# Substitutions in a nanobody directed at a bacterial VOC domain-containing protein

The target is a bacterial VOC domain-containing protein.

Target sequence: MSETTKPNPVTPYLSVRNGIEAISFYEQAFGAEEAERYEFEGKLGHAALRINGGVIFMADEFPEHEAMTGNVAPPTLGDRTTFTISLQVDDADAWHQRAVEAGCTSIRDVTEEFFGRHGKVRDPYGHVWSLVTMKAKA

Starting nanobody, numbered sequentially along the chain: DVQLQESGGGLVQAGGSLRLSCAASGSDLDFFVRGWWRQAPGKEREFVARILFNIGPSLADSVKGRFTISIDSAENTLALQMNRLKPEDTAVYYCFAFRGRDYWGQGTQVTVSS

In silico complex, binder last:
Amino acid sequence: MSETTKPNPVTPYLSVRNGIEAISFYEQAFGAEEAERYEFEGKLGHAALRINGGVIFMADEFPEHEAMTGNVAPPTLGDRTTFTISLQVDDADAWHQRAVEAGCTSIRDVTEEFFGRHGKVRDPYGHVWSLVTMKAKA
Amino acid sequence: DVQLQESGGGLVQAGGSLRLSCAASGSDLDFFVRGWWRQAPGKEREFVARILFNIGPSLADSVKGRFTISIDSAENTLALQMNRLKPEDTAVYYCFAFRGRDYWGQGTQVTVSS
């Protein structure tokens, strides 16, 4: 008895440090639900998290295998990253506040924009998230 | 549902080679981990080799340089090429896969004689 869920064509695969602890953080900060977890020699080898109807993947960084993985975690890059995850939510203010209370740093407090409400946070693992509530279009 | 079926086990002289295969059936899911564990009589099951989707192959120290793990994506089969076999490699070899849960095969016996 198994119904195969069609995978999303695009799924972010985040590299972090301390990935096992990061699962609990994302549960608290963004209401993530753990869908998959595989631990590999005391580190997180793979996880899938459901966040607000979407999915991200996550693993610990493996710098010794960068030739195979193609990336490392933000602290290994001097706390820089090349992308922002835009998370569409029903209440950007509430989601931003929850993220900050869980340990994110506010990059931008939530303000009214032309398209809706928008705030931005950096999580303790160095990844950047926009929290957006879009206005309906005419 | 997923079922894993091993093949290729048997009796071989020390120094010889065997190739194990593991066919997966009943699944449309890509596995994030595939691998081989083995269990000798009276011992606990031990890791032999695995492929993680993001990292690639990883082998136990005791088999590095002698064993190679690979996937034939066209036939969705996992393989373990075992060269320079030793009597210590004698065990039941189990195919493993992970996607949301663990899947195990029934095992195939490998016996290496002196």
């Amino acid at each position: 008895m198994s119904e195969t869920t069609k995978p999303n064509p695009v799924t972010p695969y985040l590299s972090v440090r301390n990935g096992i602890e990061a699962i609990s953080f994302y549960e608290q900060a963004f209401g993530a639900e753990e869908a998959e977890r595989y631990e590999f020699e005391g580190k997180l080898g793979h996880a899938a998290l459901r966040i607000n109807g979407g999915v991200i993947f996550m693993a610990d960084e493996f710098p010794e295998h960068e030739a195979m993985t193609g990336n490392v975690a933000p602290p290994t890059l001097g706390d820089r990253t090349t992308f922002t995850i835009s998370l569409q939510v029903d209440d950007a203010d509430a989601w931003h506040q929850r993220a900050v209370e869980a340990g994110c740093t506010s990059i931008r407090d939530v303000t009214e924009e032309f398209f809706g409400r928008h705030g931005k946070v950096r999580d303790p693992y160095g990844h950047v998230w926009s929290l957006v509530t879009m206005k309906a279009k005419a | 549902d997923v079922q894993l079926q091993e093949s290729g086990g048997g009796l071989v002289q020390a120094g010889g080679s065997l190739r194990l295969s593991c066919a997966a059936s009943g699944s449309d899911l890509d596995f994030f981990v595939r691998g081989w564990w083995r269990q000798a009589p009276g011992k606990e099951r031990e890791f032999v080799a695995r492929i993680l989707f993001n990292i690639g192959p990883s082998l136990a120290d005791s088999v590095k340089g002698r064993f190679t793990i690979s996937i034939d994506s066209a036939e969705n089969t996992l393989a373990l090429q075992m060269n320079r076999l030793k009597p210590e490699d004698t065990a039941v070899y189990y195919c493993f896969a992970f996607r949301g849960r663990d899947y195990w095969g029934q095992g195939t016996q490998v016996t290496v004689s002196s």

Every structure and every effect on binding described here is a computational prediction, not a measurement.

1. The first candidate carries Phe32→Ile in CDR1 and is expected to bind about as well as the starting nanobody. The phenylalanine ring lies against the target's Glu36, His46 and Phe57, whereas the smaller isoleucine reaches only His46. Elsewhere, the backbone of binder Gly100 gains a hydrogen bond to target Glu36, which may offset the lost packing. The starting sequence remains the working design.

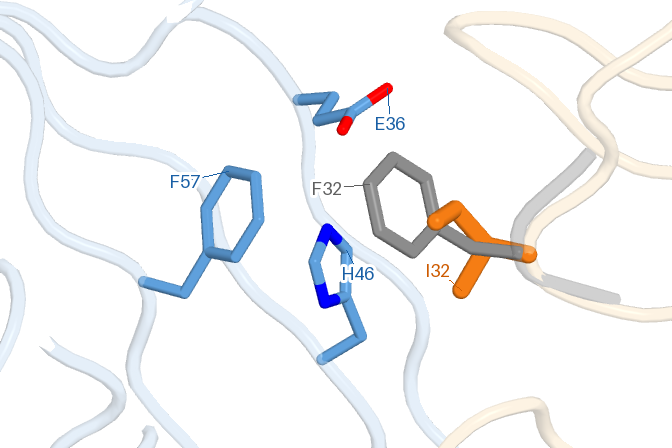
Phe32→Ile is shown with target Glu36, His46 and Phe57, the old side chain in gray, the new one in orange and the target's residues in blue. Here and below, any dashes link polar atoms that lie close in one sampled model; only those that persist from model to model count as bonds in the text.

2. With Leu52→Pro in CDR2, the nanobody is expected to be a far weaker binder. Leucine fits against target Tyr38, Phe40 and Gly45, but the proline candidate cannot be placed reliably on the target. Proline has less reach, restricts the backbone and lacks an amide hydrogen, so it may distort CDR2 as well as remove nonpolar contact. Leu52 is retained.

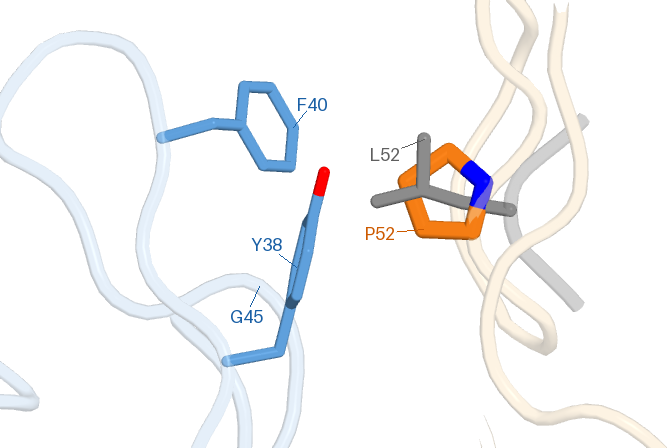
Leu52→Pro is shown beside target Tyr38, Phe40 and Gly45.

3. Gly56→Leu, also in CDR2, is expected to give a much weaker binder. The glycine only grazes Met68 in a target helix, and with leucine no dependable binding arrangement emerges. The position may lack room for a large side chain, or the loop may need a backbone conformation that glycine adopts most easily. The substitution is set aside.

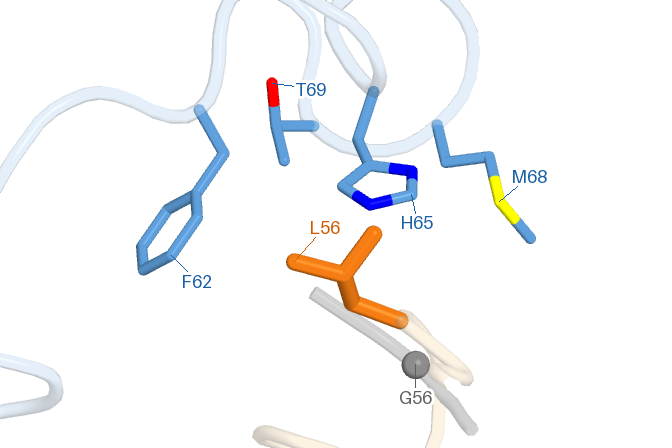
Gly56→Leu appears with target Phe62, His65, Met68 and Thr69.

4. The candidate bearing Ser58→Gln in CDR2 is expected to be a stronger binder. Serine scarcely reaches target Phe40, while the longer glutamine rests against its ring, a plausible source of the gain. Binder Ile55 gives up its own contact with Phe40, and the backbone of binder Gly100 forms a hydrogen bond to target Glu36. Gln58 enters the working design.

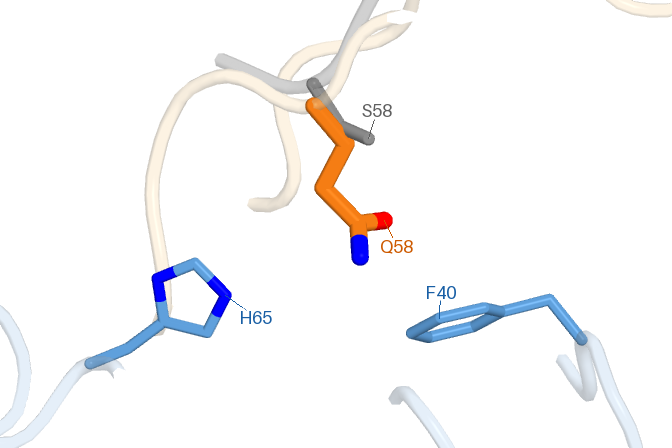
Ser58→Gln is drawn with target Phe40 and His65.

5. Arg50→His in CDR2 leaves the expected binding strength about the same. In the working design, arginine hydrogen-bonds to target Tyr38, lies along Phe40 and forms a salt bridge with Glu41. Histidine loses the salt bridge but keeps the other interactions and adds packing against Tyr38. Binder Phe47 now meets target Phe40 and Glu41, and binder Gln58 meets target His65. In exchange, binder Leu52 leaves Phe40, and binder Arg99 loses its salt bridge to target Glu36. New packing appears to balance the lost charge pairs, and the working design keeps arginine.

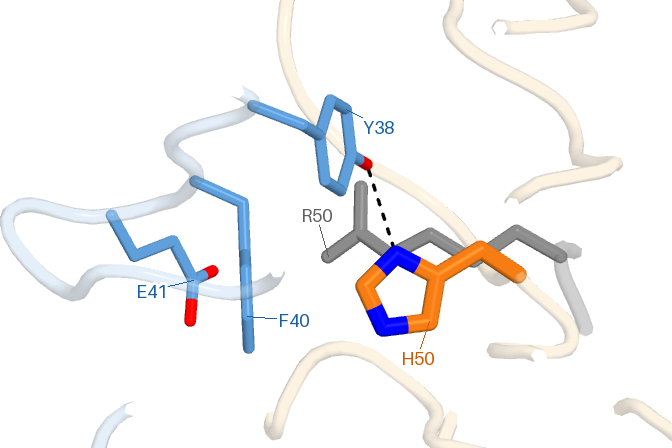
Arg50→His is shown with target Tyr38, Phe40 and Glu41.

6. Combining Arg50→His in CDR2 with Phe98→Met in CDR3 is expected to produce a stronger binder. His50 again hydrogen-bonds to target Tyr38 and sits against Tyr38 and Phe40, without arginine's salt bridge. Where Phe98 covered target Glu36, Arg37 and Tyr38, the flexible methionine touches Glu36, Tyr38 and His46. The binder's framework residue Trp37 also joins the interface, contacting target Tyr38 and Phe40 and hydrogen-bonding to the tyrosine. Binder Leu52 and Gln58 lose contact with Phe40, and binder Arg99 loses its salt bridge.

Because His50 alone makes little difference, Met98 appears to supply the gain in this background, perhaps by letting the target's aromatic rings settle closer to Trp37. This does not show that methionine would help by itself. Both substitutions are carried forward.

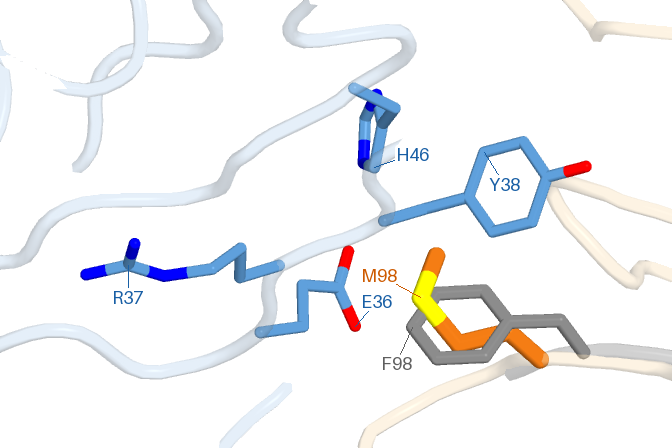
Phe98→Met is shown among target Glu36, Arg37, Tyr38 and His46.

7. From Leu52→Gly in CDR2, a weaker binder is expected. Leucine contacts target Tyr38 and Gly45, whereas glycine makes no lasting contact. The losses extend to other binder residues: Trp37 no longer hydrogen-bonds to Tyr38, Met98 separates from that tyrosine, and Ile55 separates from target His65. The leucine side chain therefore probably helps to seat the surrounding interface, and it stays in the working design.

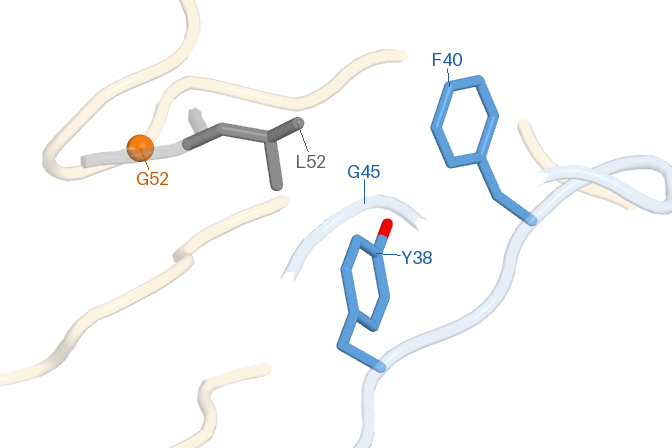
Leu52→Gly appears beside target Tyr38, Phe40 and Gly45.

8. The CDR2 substitution Ile55→Met is expected to yield a binder of similar strength. Both side chains lie against target Phe62, His65 and Thr69, and binder Gln58 regains contact with target Phe40. A longer, unbranched nonpolar side chain seems to offer this patch no clear advantage, and the working design is unchanged.

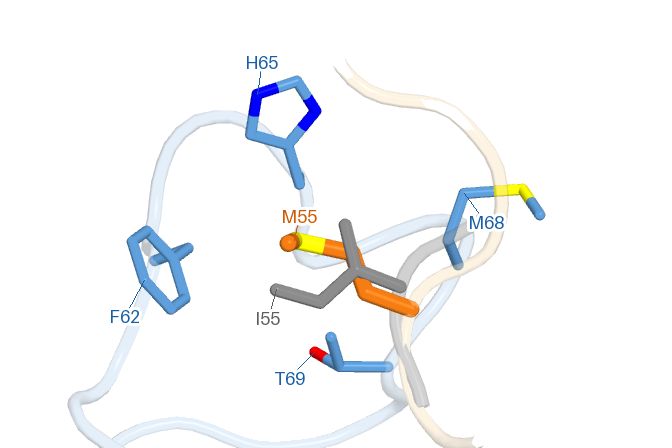
Ile55→Met is drawn with target Phe62, His65, Met68 and Thr69.

9. At the same position, Ile55→Thr is expected to make the nanobody a stronger binder. Threonine touches the same target residues as isoleucine, Phe62, His65 and Thr69, while neighboring binder Asn54 gains a contact with Thr69. These contacts explain the result only in part. Threonine keeps isoleucine's branching but is smaller and bears a hydroxyl group, so it may suit this partly polar surface better than isoleucine or methionine and let the loop approach more closely. Thr55 is adopted.

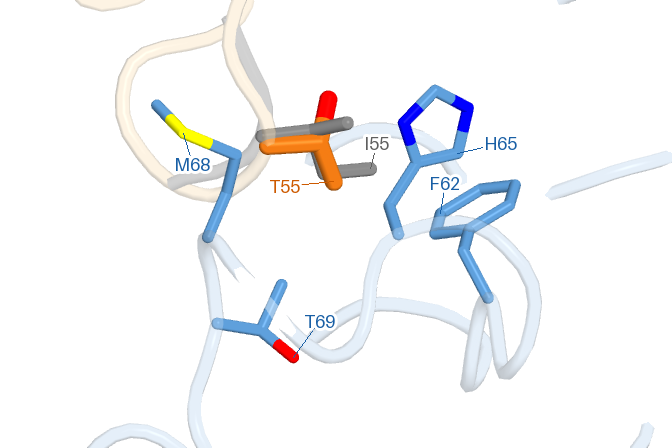
Ile55→Thr is drawn with target Phe62, His65, Met68 and Thr69.

10. With His50→Phe in CDR2, the candidate is expected to be a far weaker binder. Histidine hydrogen-bonds to target Tyr38 while nestling against Tyr38 and Phe40, but the phenylalanine candidate gives no trustworthy model of the complex. Its ring is somewhat larger and has no nitrogen for that hydrogen bond, which suggests that aromatic character alone is insufficient here. His50 is kept.

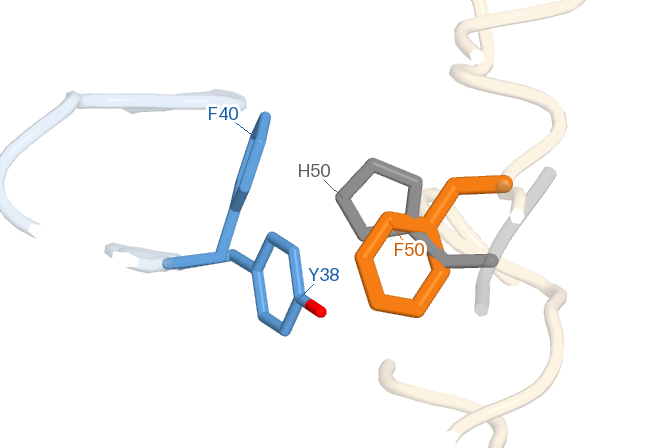
His50→Phe is shown beside target Tyr38 and Phe40.

11. Pairing His50→Trp in CDR2 with Met98→Tyr in CDR3 is expected to give a much weaker binder. In the working design, His50 engages target Tyr38 and Phe40, and Met98 touches target Glu36 and His46. The new complex is too uncertain for contacts to be assigned. The bulkier side chains may crowd the region around Tyr38, although the effect cannot be attributed to either substitution separately. Neither is retained.

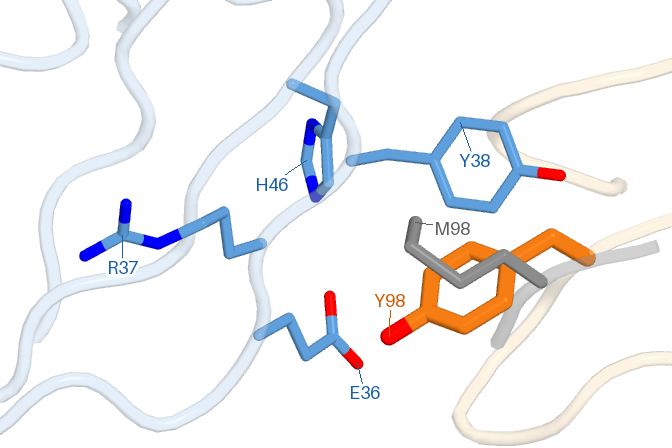
Met98→Tyr appears with target Glu36, Arg37, Tyr38 and His46.

12. His50→Arg restores the starting residue in CDR2, and the result is expected to be a far weaker binder. Like histidine, arginine hydrogen-bonds to target Tyr38 and contacts Tyr38 and Phe40, but its earlier salt bridge with Glu41 does not return. Binder Leu52 and Gln58 recover contact with Phe40, while binder Trp37 loses its hydrogen bond and its packing against both target rings.

Arginine and histidine are nearly equivalent in candidate 5, where Trp37 is not engaged. The longer arginine may thus be costly only once the interface has rearranged to include the tryptophan, an example of how a residue's value can depend on its surroundings. The working design keeps histidine.

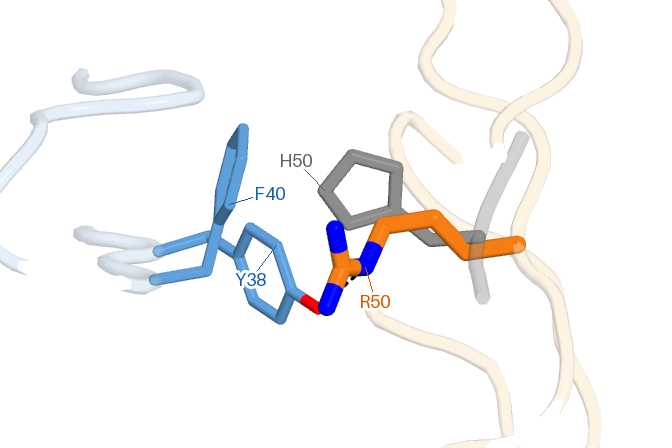
His50→Arg is shown beside target Tyr38 and Phe40.

13. A candidate with both Asn54→Thr in CDR2 and Phe96→Trp in CDR3 is expected to be a much weaker binder. Thr54 keeps asparagine's contact with target Tyr13 but not that with Thr69, and Trp96 lies against target Tyr38 as phenylalanine did. Binder Leu52 gains contact with target Phe62, binder Met98 shifts from target His46 to Arg37, and binder Trp37 loses its hydrogen bond to Tyr38. The larger ring might displace the tyrosine, or the branched threonine might disturb CDR2, but the two effects cannot be separated. Both substitutions are dropped.

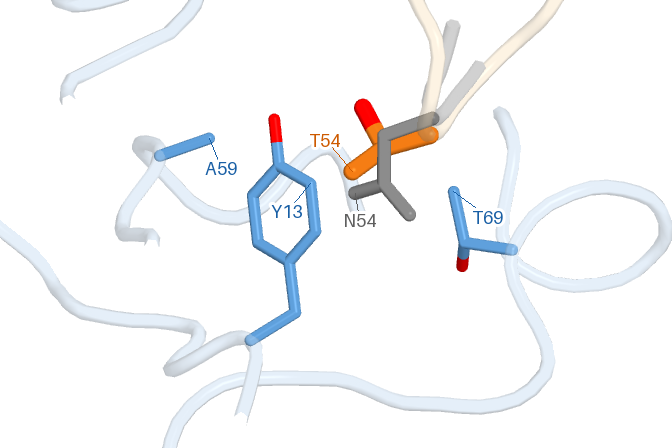
Asn54→Thr is drawn with target Tyr13, Ala59 and Thr69.

14. Introducing Met98→Arg in CDR3 is expected to make a weaker binder. In place of methionine's packing against target Glu36 and His46, arginine forms a salt bridge with Glu36, lies against target Arg37 and hydrogen-bonds to its backbone. However, binder Trp37 again loses its hydrogen bond to target Tyr38. Surface charge pairs compete with water and often contribute little, so the new polar interactions may not repay the disturbed fit. Met98 remains.

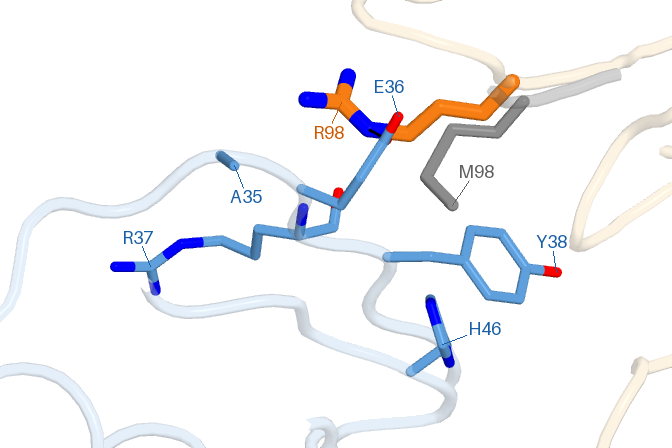
Met98→Arg is shown among target Ala35, Glu36, Arg37, Tyr38 and His46.

15. With Gly100→Ala in CDR3, the nanobody is expected to be neither a clearly stronger nor a clearly weaker binder. Both residues hydrogen-bond to target Glu36 through the backbone, which probably explains why the added methyl group is tolerated. Binder Gln58 loses a hydrogen bond to target His65 at little apparent cost. The working design retains glycine.

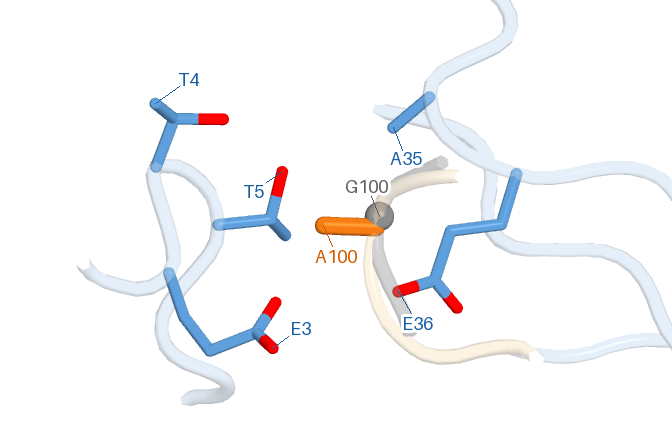
Gly100→Ala appears with target Glu3, Thr4, Thr5, Ala35 and Glu36.

The best design overall is candidate 9, which combines Arg50→His, Ile55→Thr, Ser58→Gln and Phe98→Met. It is expected to be a far stronger binder than the starting nanobody, and its interface is modelled with confidence.

Final sequence: DVQLQESGGGLVQAGGSLRLSCAASGSDLDFFVRGWWRQAPGKEREFVAHILFNTGPQLADSVKGRFTISIDSAENTLALQMNRLKPEDTAVYYCFAMRGRDYWGQGTQVTVSS

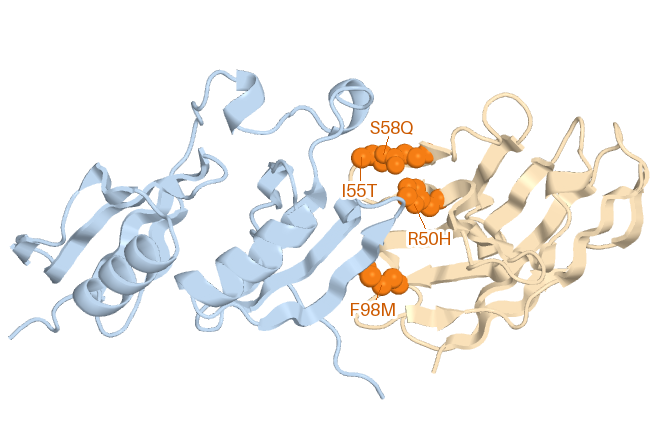
The whole final complex is shown with the target in pale blue, the binder in pale orange and the side chains that differ from the start as orange spheres.

Taken together, the predictions favor a binder that surrounds the target's strand residues Tyr38 and Phe40 with close packing and well-placed hydrogen bonds. Binder His50 and Trp37 contact both rings and hydrogen-bond to the tyrosine, supported by nonpolar Val33, Phe47, Leu52 and Phe96. Every candidate seen to lose the Trp37 hydrogen bond is expected to be a weaker binder, although that bond may mark a good fit as much as cause it. The preferred combination is a compact, hydrogen-bonding ring at position 50 and a flexible, uncharged side chain at position 98, next to target Glu36 and His46.

Around this center, the predictions favor a small polar residue at binder position 55, facing target Phe62, His65 and Thr69, and the longer reach of glutamine at position 58. Binder Phe53 and Asn54 cover target Tyr13, while positions 32 and 100 tolerate isoleucine and alanine, respectively, without benefit. The predictions argue against proline or glycine at 52, leucine at 56, phenylalanine at 50, and arginine at 50 or 98 once Trp37 is engaged. They also disfavor Trp50 paired with Tyr98 and Thr54 paired with Trp96. On this surface, preserving the fit around target Tyr38 appears to matter more than adding bulk or salt bridges.